# Nanobody changes at a strand and helix surface of EsaB/YukD

The nanobody covers a surface of the Bacillales secretion accessory protein EsaB/YukD that comprises β-strands, one face of a helix and neighbouring loops. All structures and binding outcomes described here are computed predictions, and none has been measured.

Target sequence: MENKHINVTVDFSEWQENAIYDLRIPAHQPVRQLIVNLAETLGLSQRLSEHQRFVIKISNKSMVVSDDELLLNHDVTDGDILVIQA

Starting nanobody sequence: AVQLQASGGGFVQPGGSLRLSCAASGFTFGSSYMGWFRQAPGKEREFVSAIDWEGSDTYYADSVKGRFTISRDNSKNTVYLQMNSLRAEDTATYYCARITEDDFNPDDDFDVIIVWGQGTQVTVSS

The two are predicted to dock like this:
Amino acid sequence: MENKHINVTVDFSEWQENAIYDLRIPAHQPVRQLIVNLAETLGLSQRLSEHQRFVIKISNKSMVVSDDELLLNHDVTDGDILVIQA
Amino acid sequence: AVQLQASGGGFVQPGGSLRLSCAASGFTFGSSYMGWFRQAPGKEREFVSAIDWEGSDTYYADSVKGRFTISRDNSKNTVYLQMNSLRAEDTATYYCARITEDDFNPDDDFDVIIVWGQGTQVTVSS
């Protein structure tokens, strides 16, 4: 599986007010691991729990990615807006 | 929350100089690689420079080597880019970035997360 990065807006507003970030992220990781890594990187890890399940909503494309999937396997591209929902 | 704010851009004539600053907050600055990227209209954001957490290793794109100098002041949570001998092709929005790799290599495409700051405009025109 080829390593791929995308430049996206990631919206953690559900977790913290105005937690919206422009990021370059790997698209080949399982979404759950990606969200954990992003939360740690952005100082939001206080909202993580062992049993937390996540969903990524691609708000500009009306598309949803489950936390056991890969972004690479979906039509998620540069400039997309990813809303992190728990 | 992580915040990165670049400043110090402006209009400058070719051959001139500017010094960019990036104020950072919301993460452990002294244990993070920092970088500068730039984006001209209609082009992809491109790497300019990076610096390790203590400032001992620095990295530059070939197009800026010898003209640009990256530095950091960990007591002020600030990274700088000194730009000398500016050229028209240096015109771009410049972005400060946090890079989550311990031994960043701009030629390698690891599982790296880059956090983009807000940019500052540099315009080099006669």

Numbering is sequential along each chain and follows no antibody scheme. In the starting model, binder Ile114 in CDR3 and Trp116 in the framework pair their backbones with target Arg24 and Asp22. Nearby CDR3 residues reach the target helix at Asn37, Leu38, Thr41 and Leu42, and a loop at His28 and Gln29. Each variant is compared with the current lead, which is initially the starting design.

## CDR3 along the strand and helix

Changing binder Ile114 to Glu has a strongly negative predicted effect. The isoleucine pairs with the backbone of target Arg24 and rests against that residue, whereas the variant cannot be placed reliably. Although glutamate could complement arginine's charge, nonpolar contact and a preference for strand geometry may matter more here.

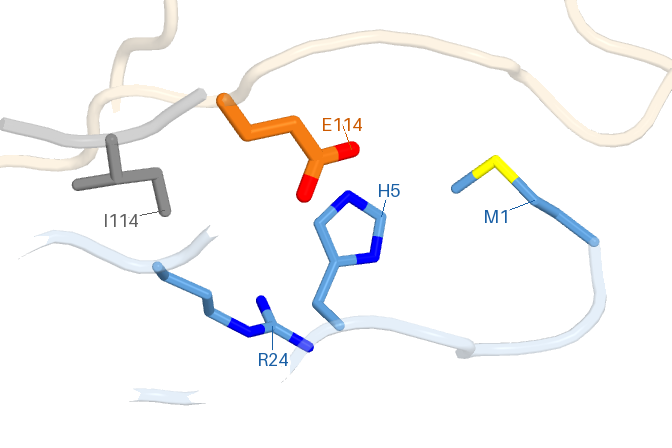
Binder Ile114 to Glu, with the old side chain in gray, the new one in orange, and target Met1, His5 and Arg24 in blue. Each close-up shows one of several predicted models, with close polar atoms joined by dashes; the description keeps to bonds found in a majority of the models.

For Asp109 to Gly, earlier in CDR3, the predicted effect is also strongly negative. The aspartate only grazes target His5, yet no dependable complex emerges with glycine. So slight a contact does not explain the loss, which may reflect added flexibility in this loop.

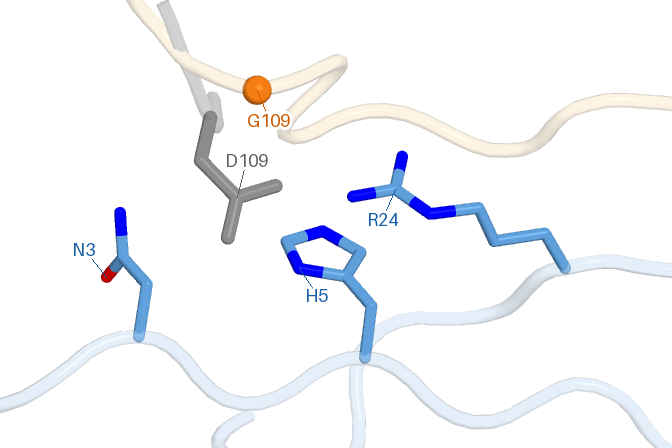
Binder Asp109 to Gly, with target Asn3, His5 and Arg24.

Together, Val112 to His and Ile113 to His in CDR3 give a large negative predicted effect. Val112 skirts target His5 and the stretch from Arg24 to Pro26, while Ile113 sits against helix residues Asn37 and Leu38. The variant's binding mode is uncertain. Bulkier, more polar rings may fit poorly here, but neither change can be blamed individually.

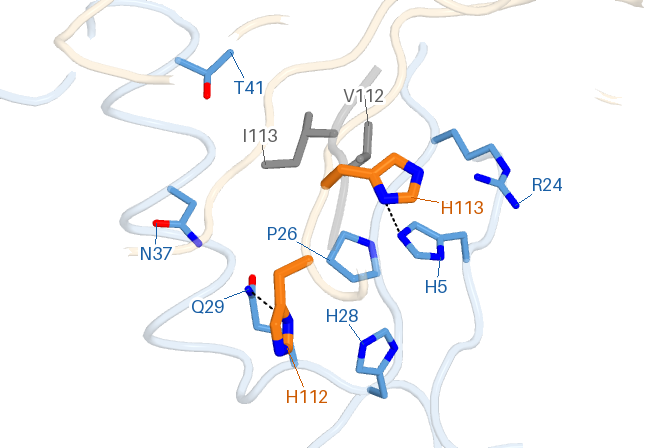
Binder Val112 to His and Ile113 to His, with target residues including His5, Arg24, Pro26 and Asn37.

The predicted effect of Val115 to Asn in CDR3 is strongly negative. Valine lies against target Leu23 and Leu42, and asparagine yields no convincing placement. An amide would probably find few hydrogen-bond partners between these leucines.

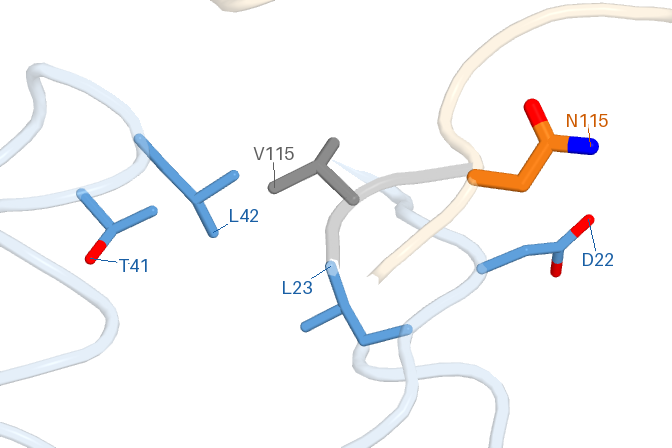
Binder Val115 to Asn, overlaid on the earlier design's pose, with target Asp22, Leu23, Thr41 and Leu42.

## CDR3 beside the target's N-terminal segment and adjoining surface

Combining Asp109 to Leu with Asp111 to Ser in the binder has a negative predicted effect. In the current lead, Asp109 brushes target His5 and Asp111 hydrogen-bonds to target His28 and Gln29. The variant has no well-defined position. Serine may be too short to preserve those bonds, although the leucine could also contribute.

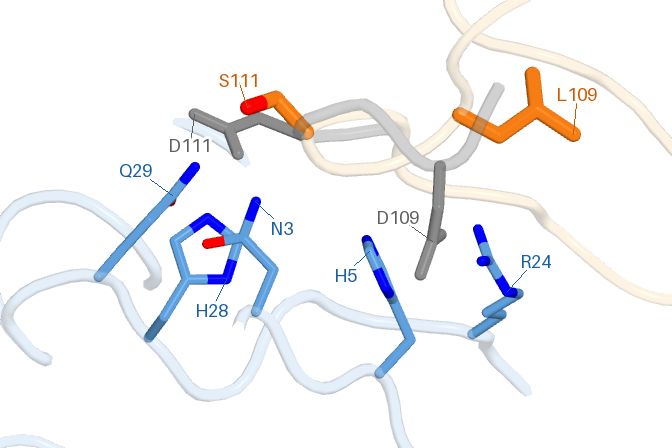
Binder Asp109 to Leu and Asp111 to Ser, with target residues including His5, His28 and Gln29.

When binder Phe110 changes to Pro, the predicted effect is positive, and this variant becomes the current lead. A backbone hydrogen bond to target His5 gives way to one with His28, and the proline rests against target Asn3. Proline restricts backbone rotation and may favor a turn suited to this surface.

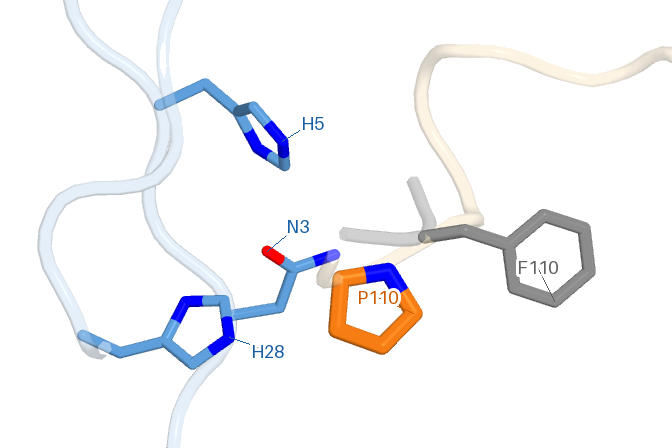
Binder Phe110 to Pro, with target Asn3, His5 and His28.

A strongly negative predicted effect follows from binder Val115 to Trp. Valine contacts target Leu23 in the current lead, but the tryptophan variant cannot be positioned with confidence. Taken with the asparagine result, this suggests that the site needs a side chain that is both compact and nonpolar.

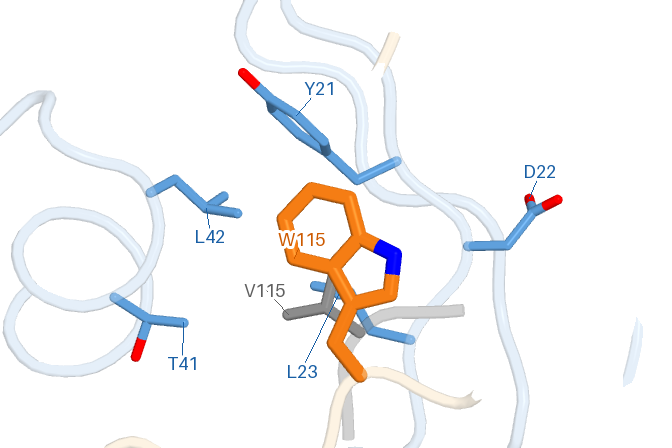
Binder Val115 to Trp, with target residues including Tyr21, Leu23 and Leu42.

Binder Asp109 to Gly, now beside Pro110, has a positive predicted effect and is carried forward. A glancing contact with target His5 becomes a backbone hydrogen bond. The same change is strongly unfavorable beside Phe110, so its value depends on its neighbour. Glycine's flexibility may help only once proline constrains the turn.

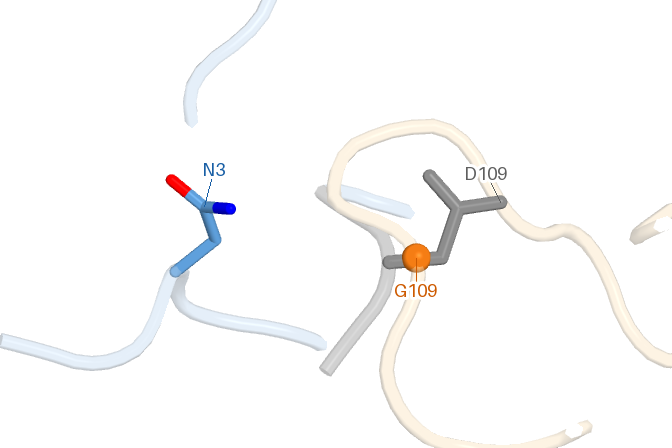
Binder Asp109 to Gly, with target Asn3.

For binder Val112 to Thr, the predicted effect is negative. The backbone hydrogen bond to target His5 survives, but valine's close packing against that histidine is lost. Threonine has nearly the same shape, which suggests that a methyl group serves better here than a hydroxyl.

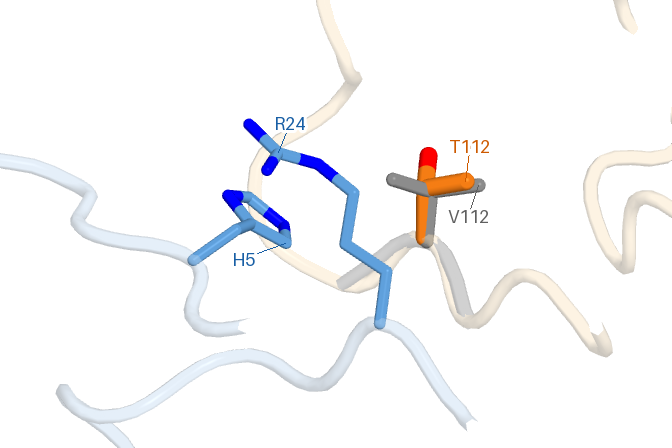
Binder Val112 to Thr, with target His5 and Arg24.

Shortening binder Ile114 to Val produces a negative predicted effect. Both residues pair with the backbone of target Arg24 and lie against it, so the contacts do not explain the difference. Isoleucine's extra carbon may cover the arginine more fully.

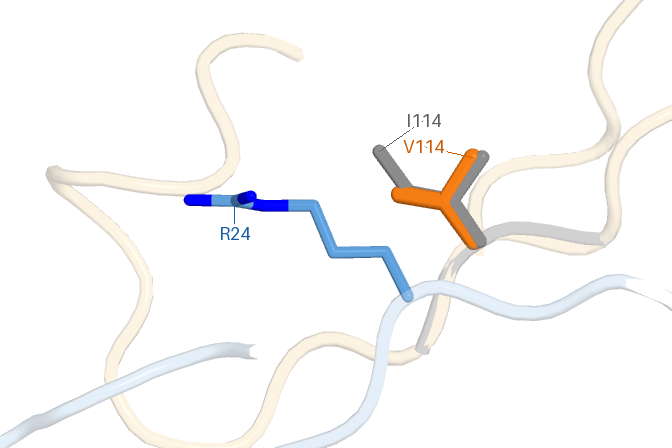
Binder Ile114 to Val, with target Arg24.

## The periphery of the interface

The paired changes Trp53 to Asp in CDR2 and Asp107 to Tyr in CDR3 have a positive predicted effect, and both enter the current lead. Position 53 has no persistent target contact before or after, while position 107 gains a light touch on target Arg24. Elsewhere, binder Arg98 settles against target Thr41, and binder Val112 loses its packing on target His5. The loop may shift subtly, but this variant cannot apportion credit between the changes.

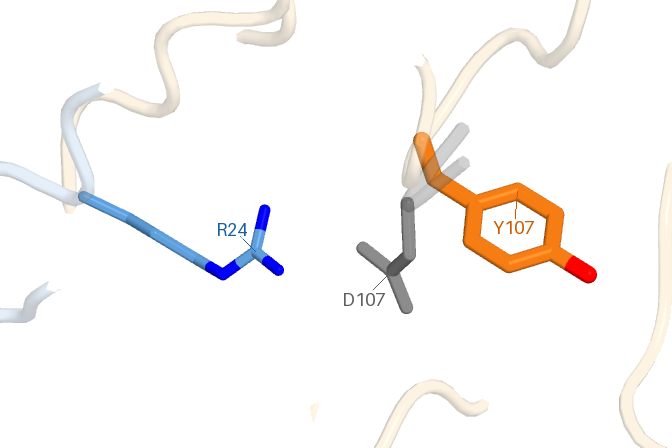
Binder Asp107 to Tyr, with target Arg24.

In CDR1, Ser31 to Asp has an essentially neutral predicted effect and is not retained. Neither residue engages the target consistently, which may be why the added charge matters little.

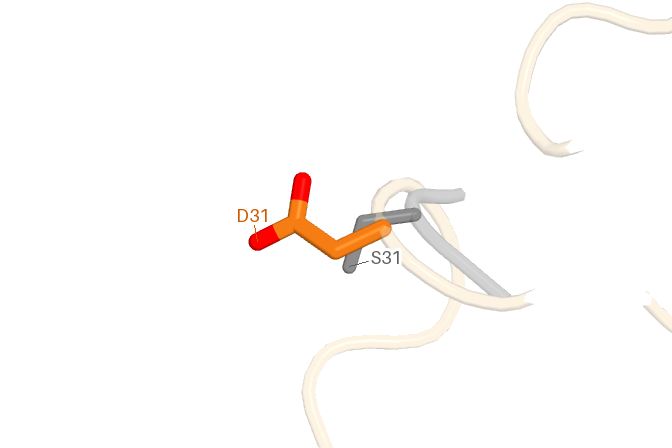
Binder Ser31 to Asp, with no target residue near enough to show.

## The CDR3 turn and its flanks

The predicted effect of binder Gly109 to Leu is strongly negative. The backbone hydrogen bond to target His5 persists, leaving the contacts without an explanation. The turn before Pro110 may need backbone angles that glycine adopts more easily, or may lack room for leucine.

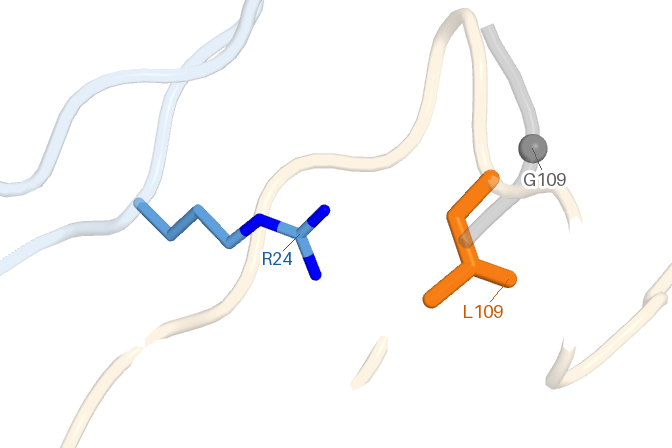
Binder Gly109 to Leu, with target Arg24.

Changing binder Pro110 to Ile along with Ile113 to Thr gives a large negative predicted effect. Pro110 bonds through its backbone to target His28, and Ile113 lies against target Asn37 and Leu38; the variant has no reliable placement. A looser turn, poorer nonpolar contact with the helix, or both could be responsible.

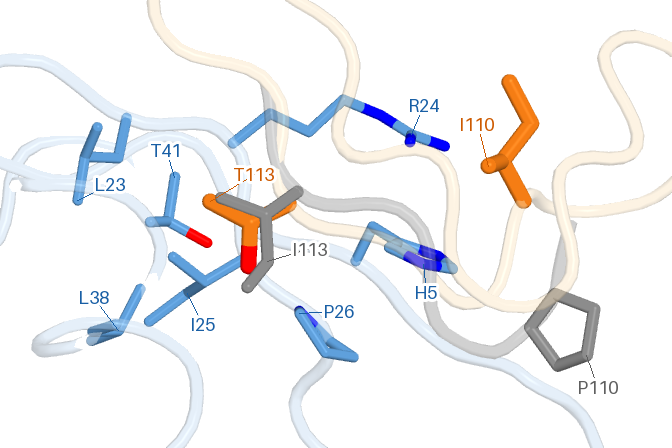
Binder Pro110 to Ile and Ile113 to Thr, with target residues including His5, Pro26 and Leu38.

With binder Tyr107 to Ala and Ile113 to Leu, the predicted effect is again strongly negative. Position 107 exchanges its light touch on target Arg24 for a backbone hydrogen bond. Leu113 keeps the contacts with target Asn37 and Leu38 and also reaches Ile25 and Pro26. These broader contacts do not account for the decline, and the two changes cannot be separated.

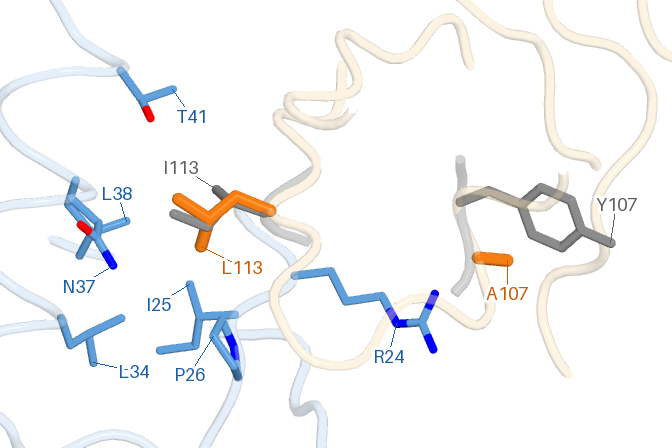
Binder Tyr107 to Ala and Ile113 to Leu, with target residues including Arg24, Ile25, Pro26, Asn37 and Leu38.

On its own, binder Pro110 to Leu has a negative predicted effect. Leucine keeps the backbone hydrogen bond to target His28, adds another to Asn3 and rests against both residues. Proline's advantage therefore seems to lie in shaping the loop more than in touching the target.

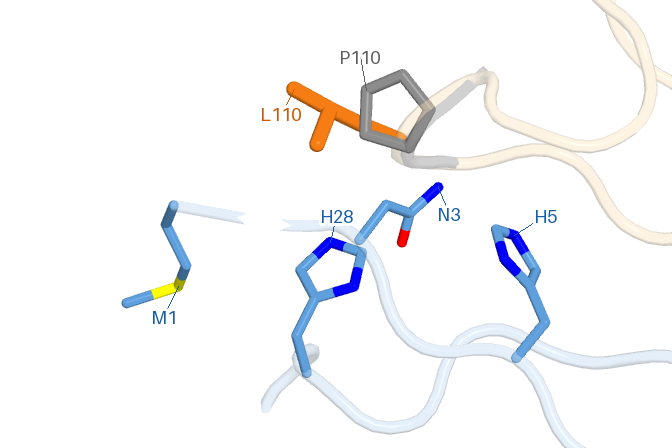
Binder Pro110 to Leu, with target Met1, Asn3, His5 and His28.

Trimming binder Asp111 to Ala is negative in its predicted effect. Aspartate hydrogen-bonds to target Gln29, which alanine scarcely reaches. A methyl group cannot accept a hydrogen bond, so losing that polar link is the likely cause.

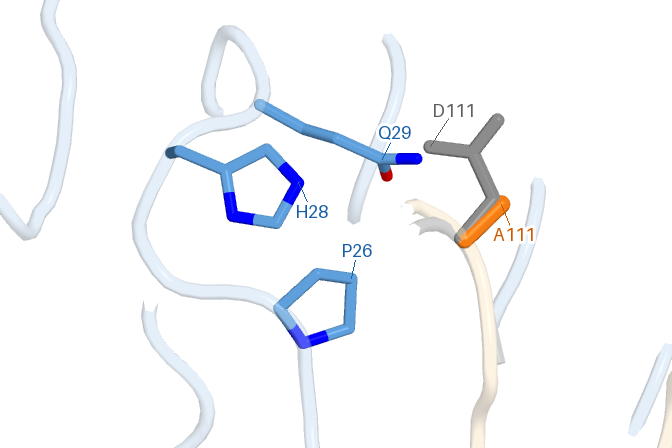
Binder Asp111 to Ala, with target Pro26, His28 and Gln29.

Returning binder Tyr107 to Asp has a negative predicted effect. The light contact with target Arg24 disappears, as does the packing of binder Arg98 against target Thr41. Because Asp53 remains in the binder, this comparison isolates a benefit from Tyr107, perhaps through the positioning of CDR3. Whether Asp53 helps is unresolved.

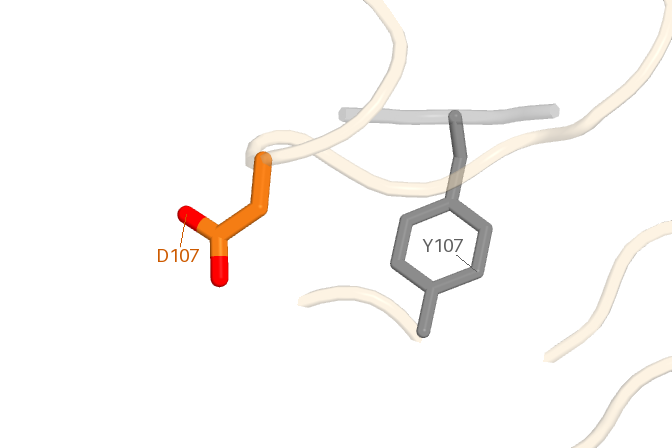
Binder Tyr107 to Asp, with the old binder overlaid on the new pose and no target residue near enough to show.

## The interface as a whole

The best design carries Trp53 to Asp, Asp107 to Tyr, Asp109 to Gly and Phe110 to Pro. Relative to the start, their combined predicted effect is strongly positive, and the interface is modelled with confidence.

Final nanobody sequence: AVQLQASGGGFVQPGGSLRLSCAASGFTFGSSYMGWFRQAPGKEREFVSAIDDEGSDTYYADSVKGRFTISRDNSKNTVYLQMNSLRAEDTATYYCARITEDDFNPYDGPDVIIVWGQGTQVTVSS

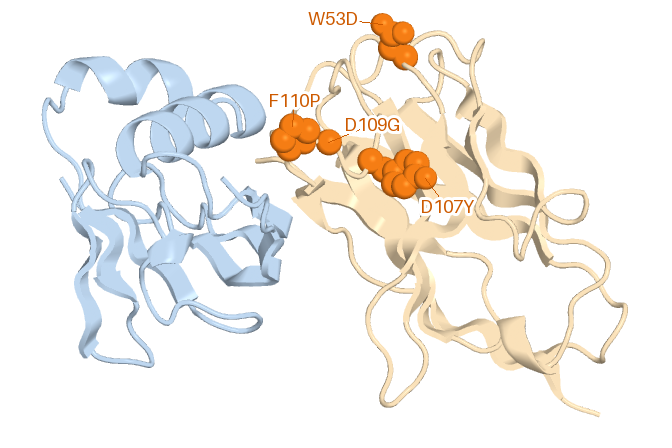
The final complex, with the target in pale blue, the binder in pale orange and the side chains that differ from the start as orange spheres.

The predictions favor a binder that pairs with the target strand from Asp22 to Arg24 through Ile114 and Trp116, amid compact nonpolar side chains. Binder Val112 lies beside target His5, Ile113 against Asn37 and Leu38, and Val115 against Leu23. The final model also shows binder Asp108 in a salt bridge with target Arg24, Val2 against target Tyr21 and Leu42, and Arg98 and Thr100 against target Thr41. Like Trp116, these supporting positions are untested.

Ahead of the paired strand, the favored binder has tyrosine at 107, glycine at 109 together with proline at 110, and aspartate at 111 to bond with target Gln29. The predictions argue against polar or bulky residues at 115, shorter or charged ones at 114, threonine at 112, leucine in the turn, and Gly109 beside Phe110. They also favor keeping Ile113, although its replacements appear only alongside other changes. On this surface, side-chain fit and loop shape appear to count for more than additional contacts.